The site on this YbaB/EbfC DNA-binding family protein from Kibdelosporangium posed a problem of mixed chemistry. A loop bearing proline and arginine lay beside a helical face of threonines, glutamines and opposite charges, so a binder had to cover small nonpolar patches while accommodating polar groups that water already served well.

Target sequence: MSPSLDDLAALHRRVAEISVSVTAPRKIVTVTVGQHGQITDLQFPSSAYLGLTPADLATTVMRTLRQAQAQARERVATLLAPVVPPHFDLTGPLPVETDEPDESGIFRKLIS

Starting antibody Fv: VH: EVQLVESGGGLVQPGGSLRLSCAASGFDISDNEMHWVRQAPGKGLEWVASIRPEFNLKSYADSVKGRFTISADTSKNTAYLQMNSLRAEDTAVYYCAREASHSFDYWGQGTLVTVSS VL: DIQMTQSPSSLSASVGDRVTITCRASQSIDIWLAWYQQKPGKAPKLLIYSASTLQSGVPSRFSGSRSGTDFTLTISSLQPEDFATYYCQQYSDEPLTFGQGTKVEIK

All structures were computed rather than measured, and every statement about binding was a prediction drawn from a modeled interface. HC and LC mark the antibody's heavy and light chains, and numbering runs sequentially along each chain.

In the starting model, target Arg26 formed salt bridges with HC Glu33, HC Glu99 and LC Glu94. LC Trp32, LC Tyr91 and HC His102 gathered around target Pro25. HC Phe55 and Leu57 lay against the loop containing target Gly51, and HC Arg52 paired with target Asp56.

The first design combined LC D30K, I31F and S92E, and predicted binding went down sharply. LC Asp30 had hydrogen-bonded to target Gln71, LC Ile31 had rested against target Gln67, and LC Ser92 had shared a backbone hydrogen bond with target Arg26. The variant could not be placed reliably, so the effects of the charge reversal, the larger ring and the added acid could not be separated.

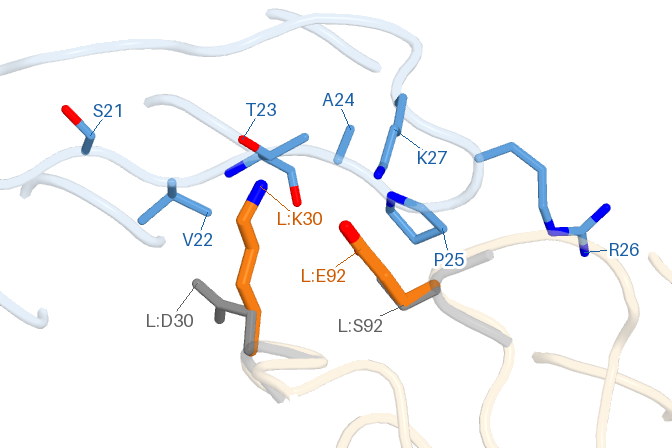
LC D30K and S92E are overlaid on the earlier pose near target Thr23 to Lys27, with old side chains gray, new ones orange and target residues blue. Each close-up shows one of several predicted models, with close polar atoms joined by dashes; some don't hold up in repeat predictions, and the text doesn't count them.

Owing to LC I31Y, Y91R and S92R, the modeled complex weakened greatly relative to the start. LC Tyr91 had covered target Pro25 and hydrogen-bonded through its backbone to target Arg26. No dependable arrangement emerged. Arginines placed near target Arg26 may have been repelled, although neither was tested alone.

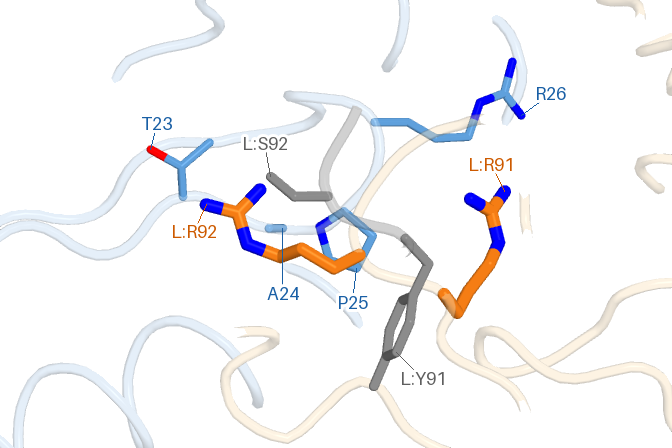
LC S92R and Y91R are shown with target Thr23, Ala24, Pro25 and Arg26.

Once HC L57R, LC I31L and LC D93S were in the starting sequence, predicted affinity was lower. The original residues had touched target Gly51, leaned on target Gln67 and formed a salt bridge with target Lys27, respectively. Serine could not preserve that charge pair, a possible cost, but the new contacts were too uncertain to establish a cause.

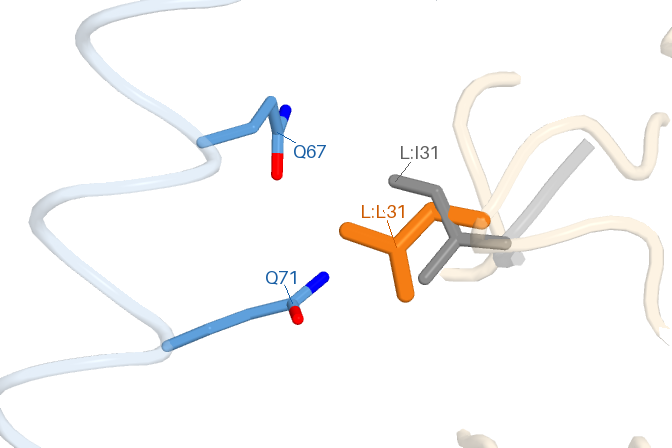
LC I31L is shown beside target Gln67 and Gln71.

When LC W32V and D93V were applied, computed binding weakened severely. LC Trp32 had spread over target Ala24 and Pro25 and hydrogen-bonded to the backbone of target Thr23. Valine offered neither the broad indole surface nor its hydrogen-bond donor, and at LC position 93 it removed the acid facing target Lys27. Either loss could have mattered, and the model gave no trustworthy pose.

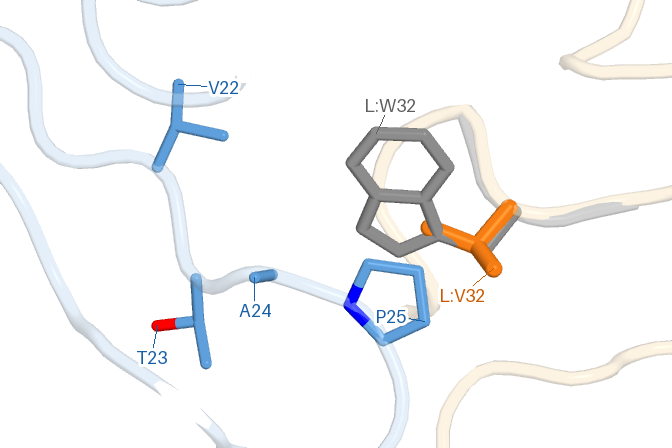
LC W32V is overlaid on the earlier pose beside target Val22 to Pro25.

LC W32Y with D93S made predicted binding much weaker. Tyrosine kept an aromatic ring, but perhaps could not reproduce the indole's fit along target Thr23 to Pro25. That inference was tentative, because the acid facing target Lys27 was also gone and the binding geometry was unresolved. The start remained the running best.

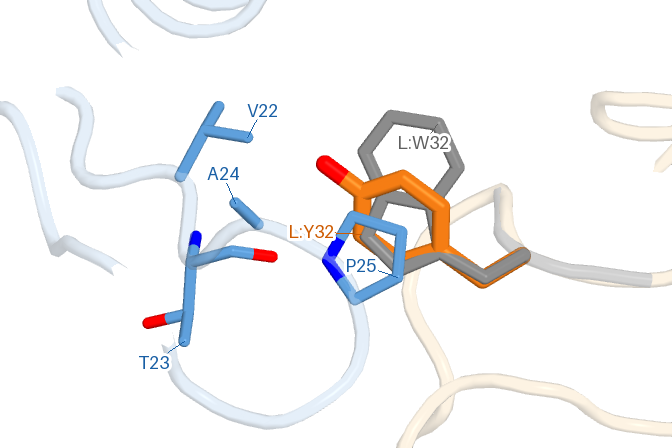
LC W32Y is superimposed on the earlier pose near target Thr23, Ala24 and Pro25.

With HC S101N alone, predicted binding went down. HC Ser101, in the third heavy-chain binding loop, had only grazed target Arg63, and asparagine did the same. The contacts did not explain the decline.

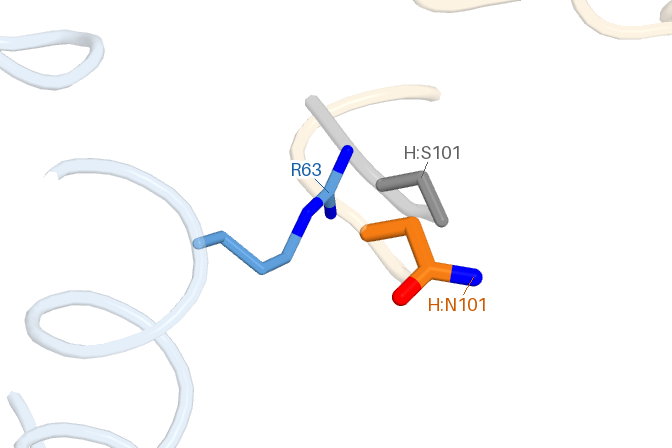
HC S101N is shown next to target Arg63.

Owing to HC S101V, the modeled complex strengthened. Where serine had scarcely reached the helix, valine settled against target Thr59 and Arg63, and its backbone hydrogen-bonded to that arginine. A compact nonpolar side chain plausibly suited the threonine methyl group and the arginine's hydrocarbon stem. Elsewhere, HC Phe55 exchanged target Thr53 for Leu50, HC Leu57 left target Gly51, and LC Asp30 gained a hydrogen bond to target Gln67. This design became the running best.

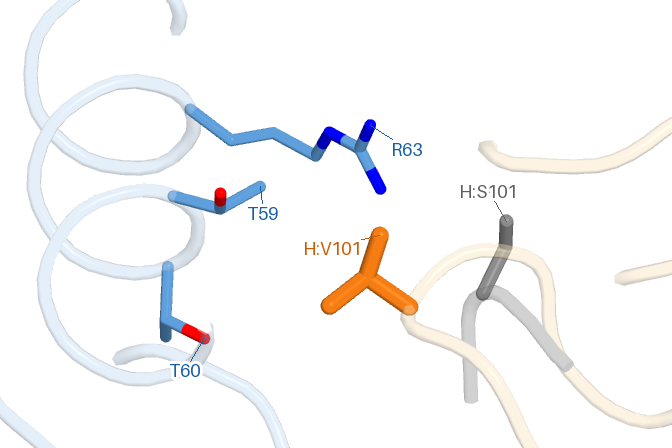
HC S101V is shown with target Thr59, Thr60 and Arg63.

Once HC D31Q, HC A100E and LC S92T were added, predicted affinity was higher. HC Gln31 stayed at the fringe of target Thr53 and Asp56, as aspartate had, and LC Thr92 kept the backbone hydrogen bond with target Arg26. HC Ala100 had made no consistent contact, whereas glutamate brought a negative charge near target Asp56, ordinarily a liability. LC Trp32 gained contact with target Thr64, while target Arg26 lost its hydrogen bond to LC Tyr91 and its packing against LC Glu94. These mixed changes did not clearly explain the gain, and all three replacements were carried forward.

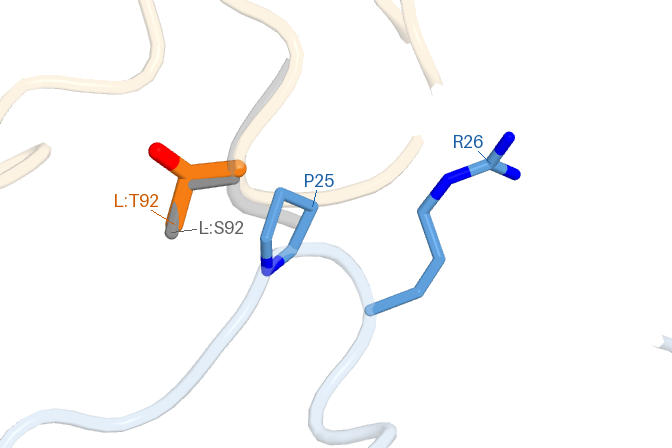
LC S92T is shown beside target Pro25 and Arg26.

When HC F55I and LC W32L were applied to this running best, computed binding weakened greatly. HC Phe55 had lain against target Leu50 and Gly51, and LC Trp32 had spanned from the target's Pro25 loop to Arg63 and Thr64 on its helix. The variant had no reliable placement. Loss of the indole was a plausible cause, consistent with the earlier designs lacking it, but the HC replacement could also have contributed.

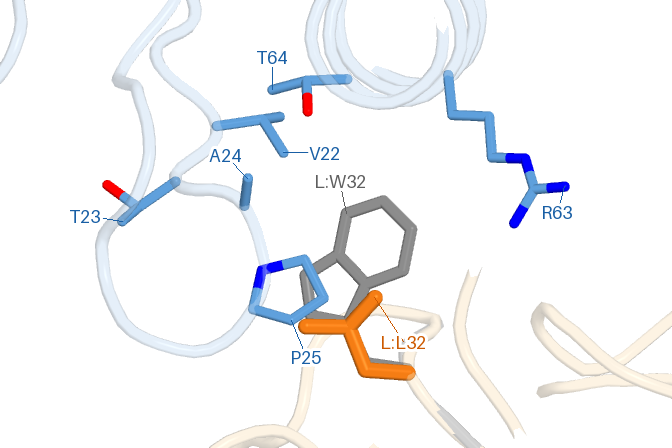
LC W32L is overlaid on the earlier pose among target Val22 to Pro25, Arg63 and Thr64.

Together, HC E100D, HC V101N and LC T92A made predicted binding much weaker. HC Asp100 no longer approached target Asp56, and LC Ala92 preserved the backbone bond to target Arg26. HC Asn101 hydrogen-bonded to target Arg63 but lacked valine's packing across target Asp56, Thr59 and Arg63. Hydrogen bonds from HC His102 to target Thr60 and from LC Asp30 to target Gln67 also disappeared. A looser fit along the helix probably outweighed the packing regained at the target's loops.

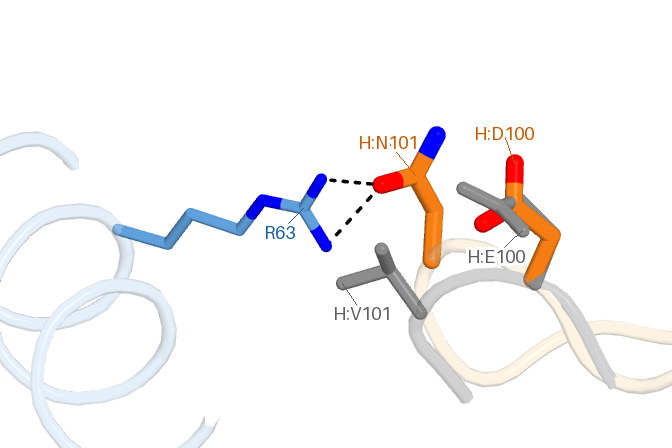
HC V101N and E100D are shown near target Arg63, with the earlier binder laid onto the new pose.

With HC H102Y, predicted binding went down. Histidine had nestled among target Pro25, Leu52 and Thr60 and hydrogen-bonded to the threonine. Tyrosine kept that bond but traded target Leu52 for Arg26. Among other shifts, neighboring HC Val101 lost its backbone hydrogen bond to target Arg63, suggesting that the larger ring unsettled the loop. Histidine was retained.

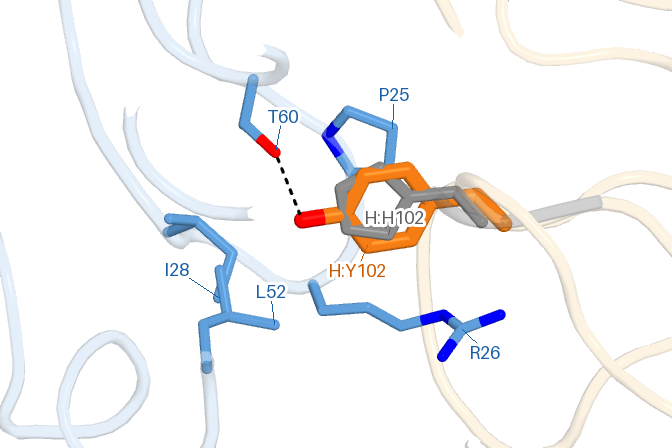
HC H102Y is shown among target Pro25, Arg26, Ile28, Leu52 and Thr60.

Owing to HC E33F and F55L, the modeled complex strengthened. HC position 33 gave up its salt bridge with target Arg26, and the new phenylalanine merely brushed target Gly51 and Leu52. HC Leu55 kept contact with target Gly51 but not Leu50. The contacts did not account for the improvement, although HC Glu99 and LC Glu94 still paired with target Arg26 and may have made the lost acid dispensable. Both replacements entered the running best.

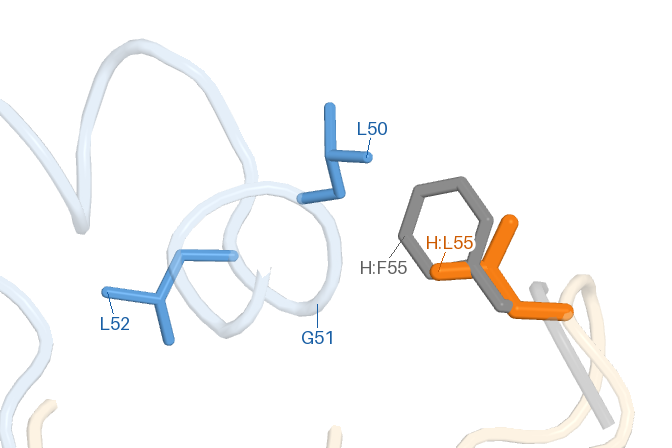
HC F55L is shown beside target Leu50, Gly51 and Leu52.

Once HC V101H, HC H102Y and LC I31V were in that sequence, predicted affinity was far lower. LC Val31 touched target Gln67 as isoleucine had. HC His101 lay against target Arg63 and hydrogen-bonded to it, but lost valine's contacts with target Asp56 and Thr59. HC Tyr102 kept the hydrogen bond to target Thr60 but no longer packed against that residue or target Leu52. The enlarged HC side chains appeared to fit the helix poorly.

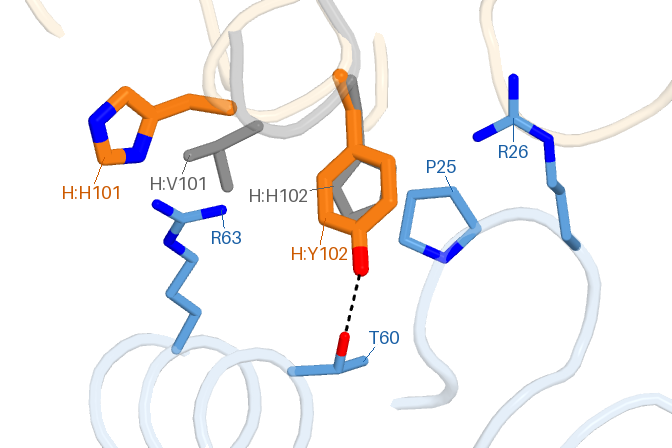
HC H102Y and V101H are shown with target Pro25, Arg26, Thr60 and Arg63, with the earlier binder laid onto the new pose.

When HC V101H and H102Y were applied with LC D30N, computed binding fell far below that of the running best. The HC pair lost the same packing as before. LC Asn30 held the hydrogen bond to target Gln71 but lost aspartate's contacts with target Gln67, while LC Trp32 and Tyr49 parted from target Arg63. The repeated decline pointed toward the shared HC replacements.

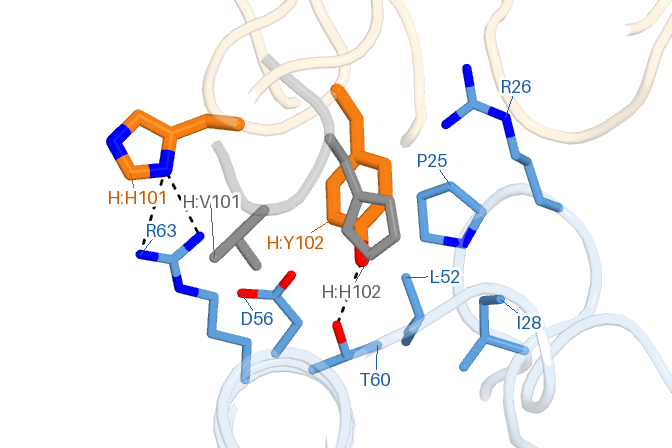
HC H102Y and V101H are shown amid target Pro25, Leu52, Asp56, Thr60 and Arg63.

HC V101H by itself made predicted binding much weaker. Histidine again engaged target Arg63 without covering target Asp56 or Thr59, and the unchanged HC His102 lost its packing against target Leu52 and Thr60. Salt bridges regained between HC Arg52 and target Asp56 and between LC Asp93 and target Lys27 did not compensate. This replacement was therefore sufficient for a large loss, probably because it disturbed its neighbor's fit as well as its own.

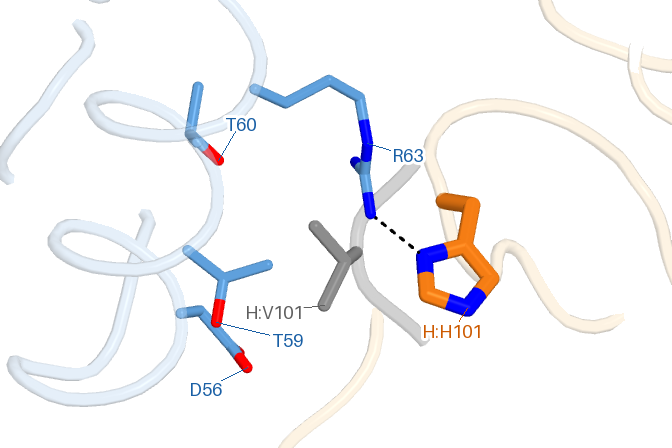
HC V101H is shown with target Asp56, Thr59, Thr60 and Arg63.

The best design overall carried HC D31Q, E33F, F55L, A100E and S101V with LC S92T. Its interface was modeled with confidence, and its predicted binding was far better than that of the start.

Final sequence: VH: EVQLVESGGGLVQPGGSLRLSCAASGFDISQNFMHWVRQAPGKGLEWVASIRPELNLKSYADSVKGRFTISADTSKNTAYLQMNSLRAEDTAVYYCAREEVHSFDYWGQGTLVTVSS VL: DIQMTQSPSSLSASVGDRVTITCRASQSIDIWLAWYQQKPGKAPKLLIYSASTLQSGVPSRFSGSRSGTDFTLTISSLQPEDFATYYCQQYTDEPLTFGQGTKVEIK

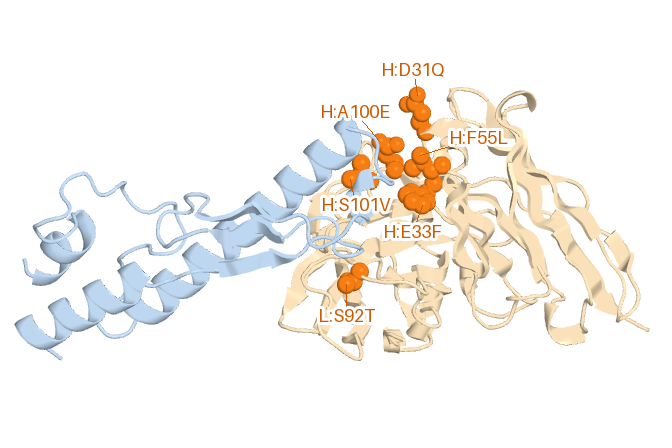
The final complex is shown with the target pale blue, the binder pale orange and the side chains that differ from the start as orange spheres.

Along the target helix, the predictions favored a compact nonpolar side chain at HC position 101, where valine outperformed serine, asparagine and histidine, and they preferred histidine to tyrosine at HC position 102. These preferences were the best supported, because single replacements isolated them. At the target's Pro25 loop, the favored designs kept aromatic LC Trp32 and Tyr91, a backbone hydrogen bond from LC position 92, and acids at HC 99 and LC 94 for target Arg26. At the edges, LC Asp30 and Ile31 met the target's glutamines, and HC Arg52 and Leu55 met target Gly51.

The predictions argued against larger polar residues at HC 101 and, less certainly because the changes came in groups, against replacing LC Trp32, removing the acid at LC 93 or adding positive charge near target Arg26. Overall, they favored a close fit across both loop and helix over additional salt bridges.